Nanobody design against a DUF507 domain-containing protein from Nitrospirota

The site on this target posed a problem of mixed chemistry. Its helices and loop present methionines and other nonpolar side chains among lysines, glutamines and acidic residues. A binder to such a surface has to cover the greasy parts without cutting charged groups off from water or from a partner.

The target was the DUF507 domain-containing protein from Nitrospirota, and this sequence may be one domain of it: MRLAKERVHHMAESVIARLHELGYLEVTGDRKALRDSLEQTMTEELAVEDRLNAEVRRMMQPYERQIEQGQVDYQKMFTMIKQKLVRERGIIL

The starting binder was a 113-residue nanobody (VHH): QVQLQESGGGLVQAGGSLRLSCAASGNSFSLFLLGWYRQAPGKEREFVAAIFDNGYPFYADSVKGRFTISRDNAKNTVYLQMNSLKPEDTAVYYCASLLTGYWGQGTQVTVSS

In silico complex, binder last:
């Protein structure tokens, strides 16, 4: 499930604030640019799962008849293919 | 690339049984979901059965209860046990790597009355 942009923005702000509190971050430059860069990076990483899910759905399209006929559990097939791809590609979810 | 070699086809009387084998080779993903299609003369190729590498199978309605798919991962071999055969099961049976779209040369199964 994709996170809303507002939630990703809030998470990025929280991470920067926490690192600053712990003394790991000195914010002497453009704080907005740092926050925007982190937010963009987080958005790109969280989109990995959405792209993976879409790829699995495309692989399942040739078997829609079997799924509609109840011969195949859609969720079980989806999960097995997704887990195989995660292992093969080393994806972190 | 995947390589698929079917065997075990032949002539059998209606009500009889036959076991098909498919020796498969390829990368882990190409061997992940293996199965069988069949094509009778003048008809389109139709799905028969498939099996994941963890042993989870699924079947077309027309063969459910009569055919059993299985696999031996140590040998990379898939089997189709066909029981209670009918003349309408007569076809060329193809082993397939379902997620990659490759399949073999086929083996003829003929069911006589």
């Amino acid at each position: 499930m994709r996170l809303a942009k507002e939630r990703v923005h809030h998470m990025a702000e929280s991470v920067i604030a926490r690192l600053h509190e712990l003394g790991y971050l000195e914010v002497t430059g453009d704080r907005k640019a740092l926050r925007d860069s982190l937010e963009q990076t987080m958005t790109e990483e969280l989109a990995v799962e959405d792209r993976l899910n879409a790829e699995v759905r495309r692989m399942m399209q040739p078997y829609e008849r079997q799924i509609e006929q109840g011969q195949v559990d859609y969720q079980k097939m989806f999960t097995m293919i997704k887990q195989k791809l995660v292992r093969e590609r080393g994806i972190i979810l | 690339q995947v390589q698929l070699q079917e065997s075990g086809g032949g002539l059998v009387q209606a009500g009889g049984s036959l076991r098909l084998s498919c020796a498969a080779s390829g990368n882990s993903f190409s061997l992940f979901l293996l199965g069988w299609y069949r094509q009778a003369p003048g008809k389109e190729r139709e799905f028969v059965a498939a099996i994941f590498d963890n042993g989870y199978p699924f079947y077309a309605d027309s063969v459910k209860g009569r055919f059993t798919i299985s696999r031996d991962n140590a040998k990379n071999t898939v089997y189709l046990q066909m029981n209670s055969l009918k003349p309408e099961d007569t076809a060329v049976y193809y082993c397939a790597s379902l997620l990659t779209g490759y399949w073999g040369q086929g083996t003829q199964v003929t069911v006589s009355s």

All structures and binding effects here were predicted by computer, and none was measured. Numbering runs sequentially along each chain and follows no antibody scheme. Each substitution was made in the binder and compared with the baseline, the best design up to that point. The first baseline was the starting nanobody, which could not be placed on the target with confidence.

Trial 1. N54R, in CDR2, was predicted to bind worse and was discarded. It replaced a small neutral amide with a long, positively charged side chain. Neither version had a reliable position on the target, so no particular contact could be blamed.

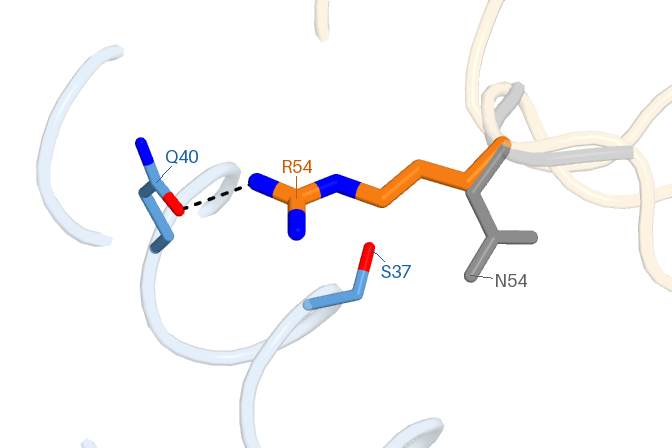
N54R with the old binder laid onto the new pose, showing the old side chain in gray, the new one in orange and target S37 and Q40 in blue. Dashes in these pictures mark polar contacts in a single prediction; only those that persist from model to model count as bonds in the text.

Trial 2. F32S, in CDR1, left predicted binding about the same, and the baseline kept F32. Trading a phenyl ring for a small hydroxyl removes much nonpolar surface. With the binding mode unresolved before and after, however, the tie said little about what the ring could do in a settled interface.

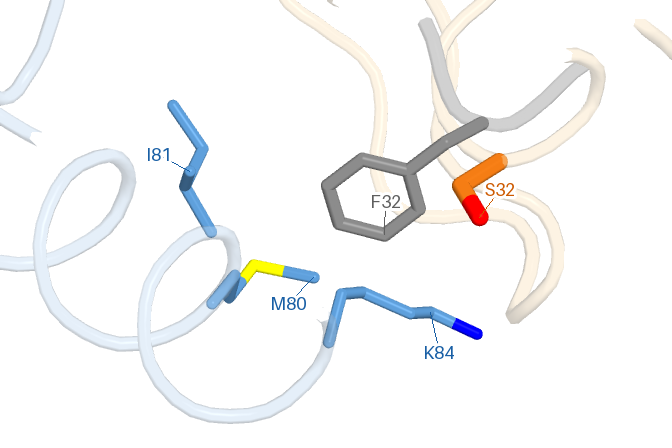
Close-up of F32S with target M80, I81 and K84.

Trial 3. F58Y, in CDR2, was level with the baseline by the score and was not adopted. The ring stayed and acquired a hydroxyl, a conservative change that left the placement of the binder as uncertain as before.

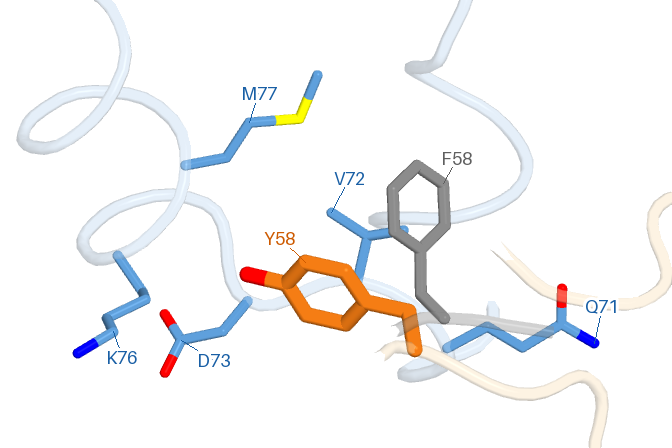
Close-up of F58Y with target Q71, V72, D73, K76 and M77.

Trial 4. N54I was inferior by the score, so N54 stayed. The branched hydrocarbon brought no dependable contact. Since a charged and a nonpolar replacement had both fared worse, asparagine may have suited the shape of the CDR2 loop itself, as it often does in turns.

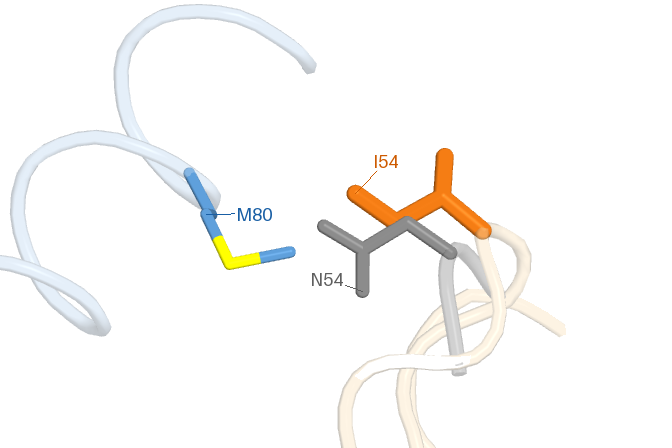
Close-up of N54I with target M80.

Trial 5. Y59R, at the end of CDR2, made no appreciable difference to predicted binding and was set aside. The tyrosine had no contacts that could be trusted, while the arginine just grazed Q71 in the target's loop. That marginal contact came with no evident benefit.

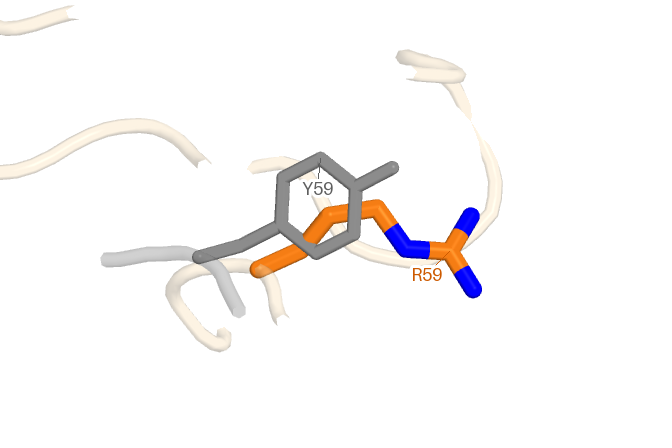
Close-up of Y59R, with no target residue near enough to draw.

Trial 6. With D53G, in CDR2, the nanobody was predicted to bind worse, and the aspartate was retained. Glycine removes a negative charge and loosens the backbone. Either might have mattered, but both complexes were too uncertain to tell.

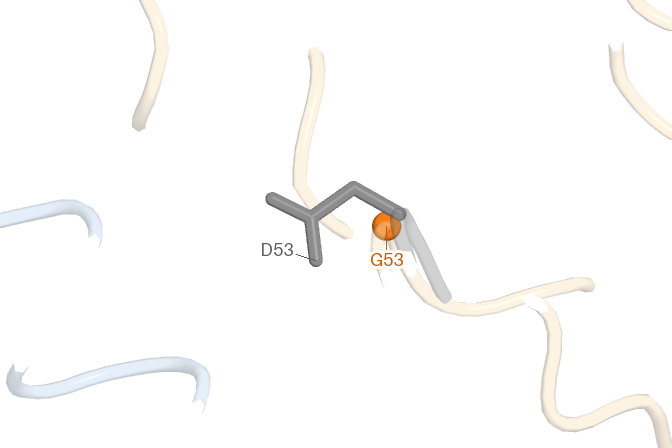
D53G with the old binder laid onto the new pose and no target residue near enough to draw.

Trial 7. F32K was inferior to the baseline by the score and was dropped. No credible binding mode emerged. Serine had been tolerated here, so the cost seemed to lie in the charge or length of lysine more than in the loss of the ring.

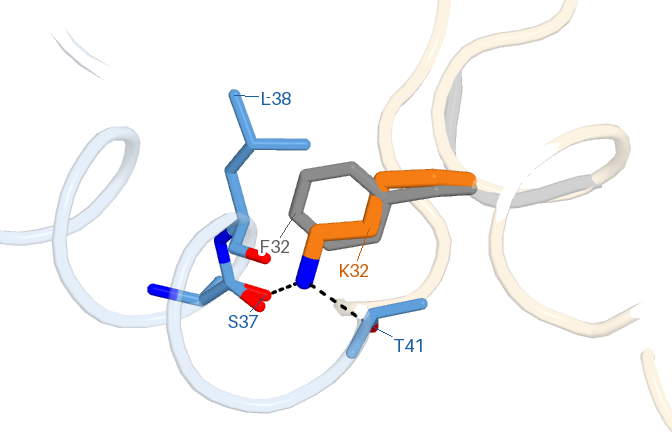
F32K with the old binder laid onto the new pose, beside target S37, L38 and T41.

Trial 8. D53Y was predicted to bind worse and was not kept. Once more there were no reliable contacts to compare. Glycine and tyrosine differ greatly in size but both lack the carboxylate, which suggested that the acidic group was useful.

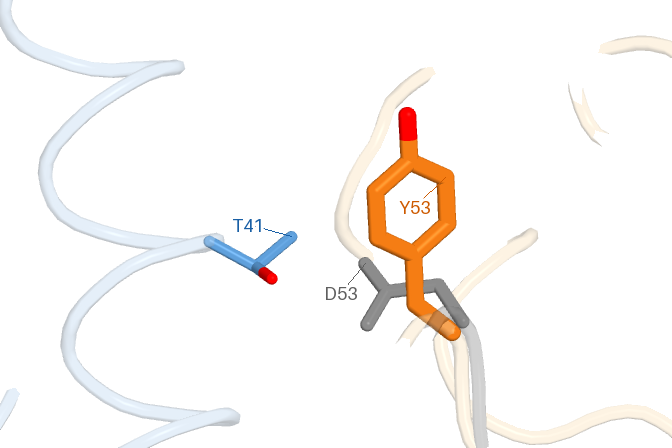
D53Y with the old binder laid onto the new pose, beside target T41.

Trial 9. Y59K was predicted to bind better and became the baseline. The nanobody now had an interpretable position on the target, although the lysine itself only brushed target Q71. Arginine had offered the same charge and the same faint contact without a gain, so the contacts did not explain the improvement.

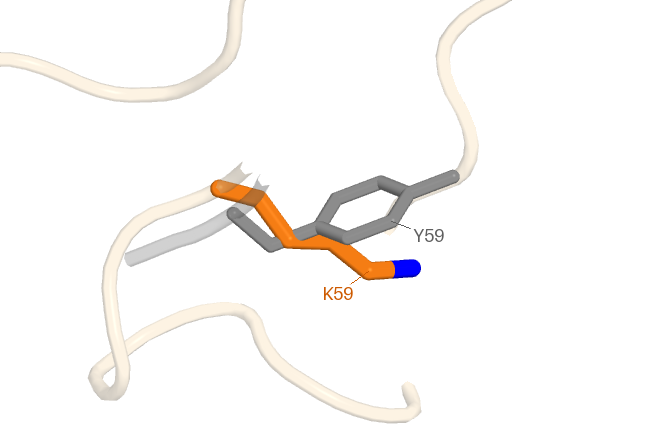
Close-up of Y59K, with no target residue near enough to draw.

Trial 10. N54D was inferior by the score, and the Y59K baseline stood. N54 had lain at the edge of target M80, and with aspartate the complex lost its defined arrangement. The two side chains are nearly the same shape, so a second negative charge beside binder D53 may have been the trouble. Taken with the arginine and isoleucine results, this pointed to a preference for a small, neutral, polar residue.

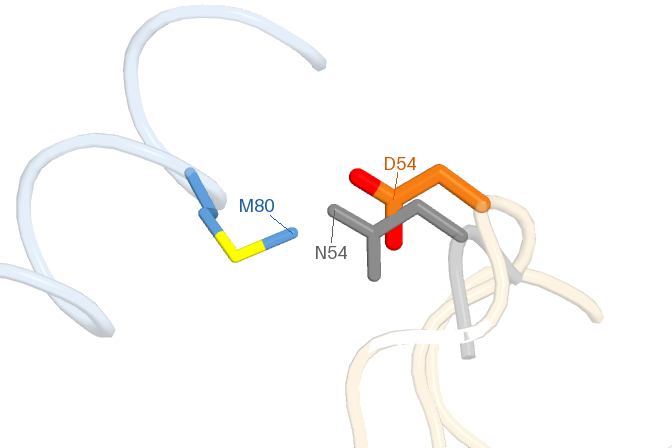
Close-up of N54D with target M80.

Trial 11. L34M, in CDR1, was predicted to bind worse and was rejected. L34 had made no consistent contact with the target, yet the methionine variant could not be placed reliably. This position usually faces into the nanobody core, so an indirect effect on the support of the loops was plausible.

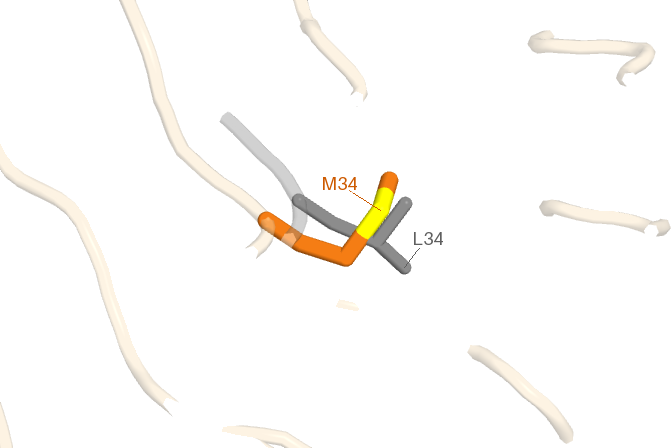
Close-up of L34M, with no target residue near enough to draw.

Trial 12. D53Y, now tried on the Y59K baseline, was predicted to bind far worse and was again discarded. In this background D53 formed a salt bridge with K84 on a target helix. Tyrosine could not supply that charge pairing, and the binding mode became indeterminate. The salt bridge offered a likely reason why every replacement of D53 had fared worse, with the largest penalty where the pair was clearly formed.

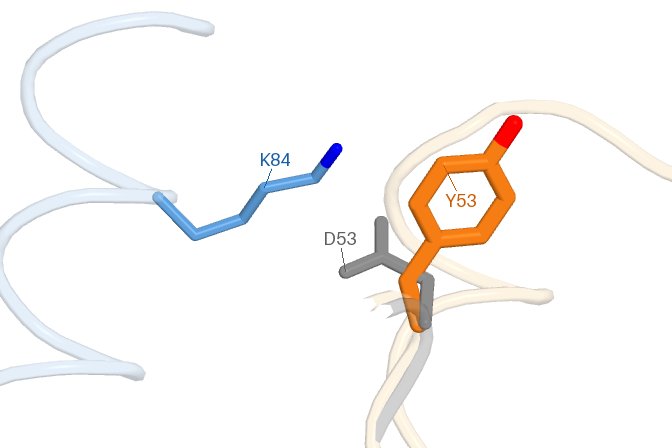
D53Y with the variant laid onto the earlier design's pose, beside target K84.

Trial 13. F52Y, in CDR2, was inferior by the score, so the phenylalanine remained. Its ring had rested against target M77 and M80, whose flexible, sulfur-containing side chains suit an aromatic face. One added hydroxyl left the complex without a trustworthy arrangement. Probably the patch had no room for the oxygen, or no hydrogen-bond partner to repay its removal from water.

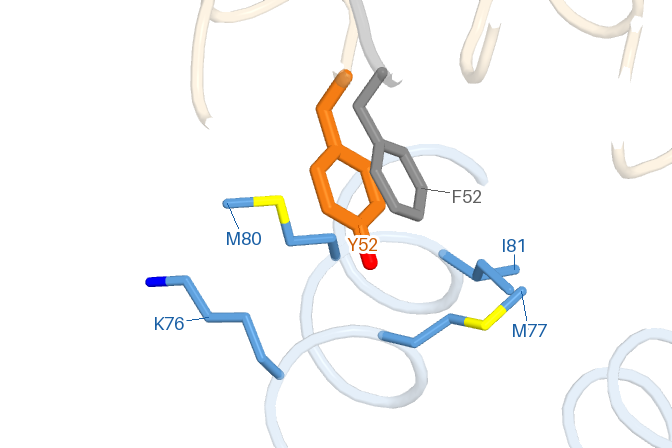
Close-up of F52Y with target K76, M77, M80 and I81.

Trial 14. The F58L variant was predicted to bind worse and went no further. F58 had lain against V72 in the target's loop, whereas the leucine variant had no settled position. Leucine is also hydrophobic but is shorter and not flat. Together with the earlier tolerance of tyrosine, this suggested that the ring's shape mattered.

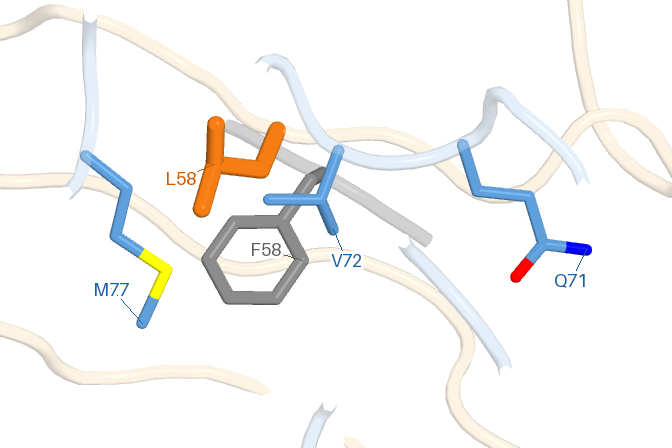
Close-up of F58L with target Q71, V72 and M77.

Trial 15. P57S, in CDR2, was superior by the score and joined Y59K in the baseline. Neither proline nor serine kept up any contact with the target. The gain appeared next door, where binder Y56 now packed against target V72 and hydrogen-bonded to the backbone of target D73. Proline restricts backbone angles, so removing it may have let Y56 settle against the target's loop.

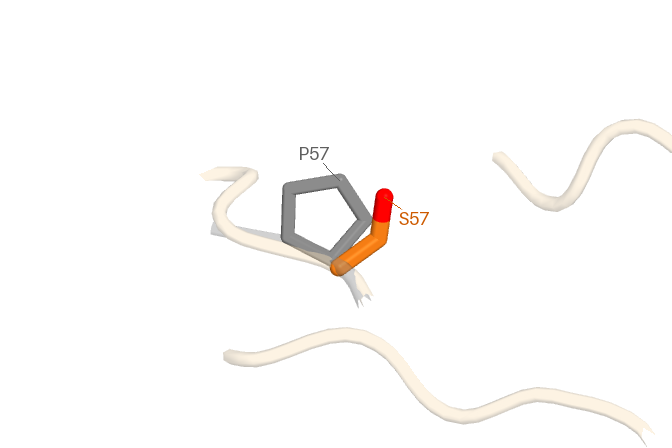
Close-up of P57S, with no target residue near enough to draw.

Trial 16. Y56R, in CDR2, was predicted to bind far worse, and the baseline was unchanged. The tyrosine had done two jobs, packing against target V72, K76 and M80 and making the hydrogen bond to the target's D73 backbone. With arginine, no dependable complex remained. The likely causes were the loss of a broad ring on nonpolar surface and the arrival of a positive charge near target K76.

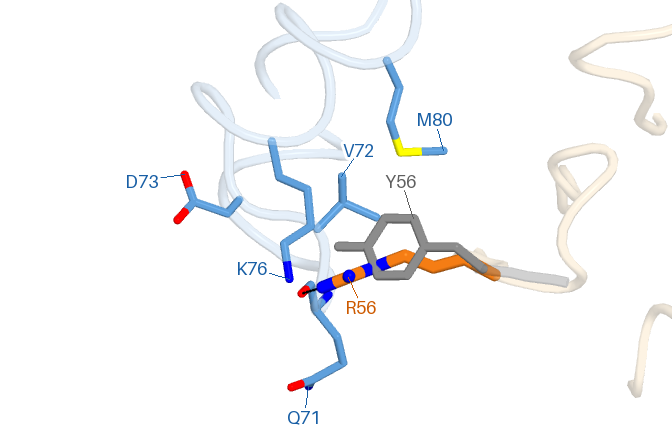
Close-up of Y56R with target Q71, V72, D73, K76 and M80.

Trial 17. F58M was inferior by the score and was not carried forward. In this baseline F58 spanned target Q66, Q71 and V72, but methionine reached only V72. Binder Y56 also lost its packing on V72 and its hydrogen bond to the D73 backbone, the very contacts gained with P57S. As with leucine, hydrophobicity alone seemed insufficient, and the rigid ring may have helped hold this stretch of CDR2 in place.

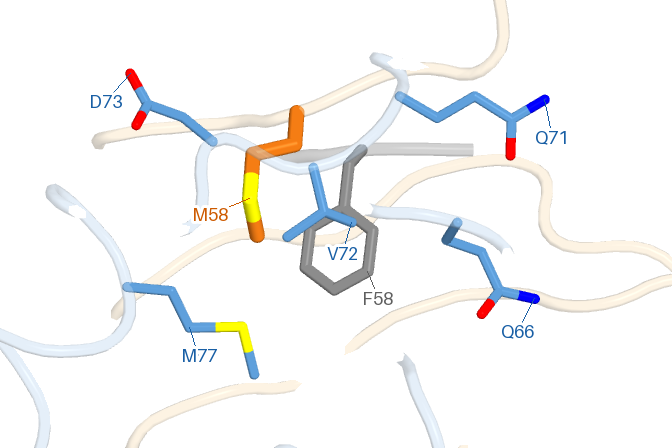
Close-up of F58M with target Q66, Q71, V72, D73 and M77.

Trial 18. L98G, in CDR3, was predicted to bind better and was adopted. L98 had packed against target Y63 and hydrogen-bonded to it through the binder's backbone. Glycine gave up the packing but kept the bond, while binder L33 and F58 both gained contact with Y63. The leucine had perhaps acted as a spacer, and its removal let other parts of the binder close around the target's ring.

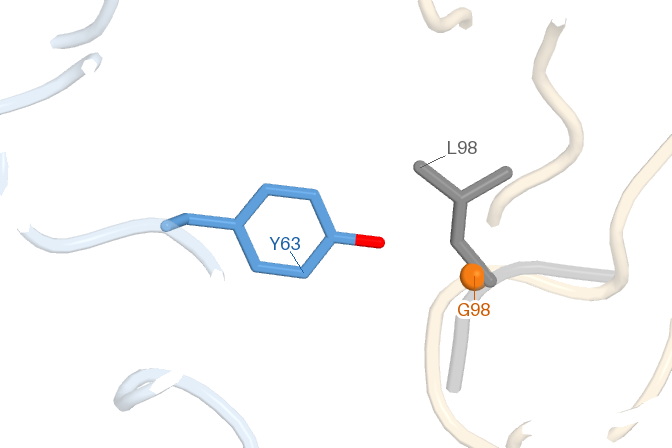
Close-up of L98G with target Y63.

The best design overall carried P57S, Y59K and L98G: QVQLQESGGGLVQAGGSLRLSCAASGNSFSLFLLGWYRQAPGKEREFVAAIFDNGYSFKADSVKGRFTISRDNAKNTVYLQMNSLKPEDTAVYYCASGLTGYWGQGTQVTVSS

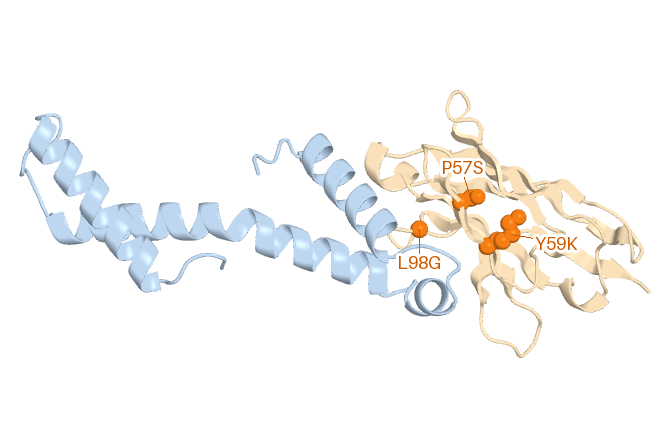
The whole final complex, with the target in pale blue, the binder in pale orange and the side chains that differ from the start as orange spheres.

This design was predicted to bind far better than the starting nanobody, although its modelled interface was only moderately confident. None of the retained substitutions added a substantial side-chain contact of its own. P57S and L98G appeared to work by improving the fit of residues already present, and the benefit of Y59K remained unexplained.

For this target, the predictions favored an interface carried by CDR2 aromatics and a salt bridge. Binder position 52 called for phenylalanine, without a hydroxyl, against target M77 and M80. Position 53 called for aspartate opposite target K84. Tyrosine at 56 covered target V72, K76 and M80 and hydrogen-bonded to the D73 backbone, while an aromatic ring at 58 lay on target Y63, Q66 and V72. Around these, the predictions favored leucine at 34, asparagine at 54, serine over proline at 57, lysine at 59, and glycine at 98, whose backbone bonded to target Y63.

The rest of the modelled interface was less well tested. In CDR1, S28 hydrogen-bonded to target K84 and E88, F29 lay against target M59, I81, K84 and L85, and L33 met target Y63. Binder F32 covered target M80, I81 and K84, but it was varied only before a binding mode had emerged, when serine was tolerated. Framework F47 touched target Q66, and L99 in CDR3 touched target I81.

Above all, the predictions argued against losing the acid at 53 or replacing the tyrosine at 56 with arginine. They also disfavored lysine at 32, methionine at 34, tyrosine at 52, charged or branched nonpolar residues at 54, and nonaromatic replacements at 58.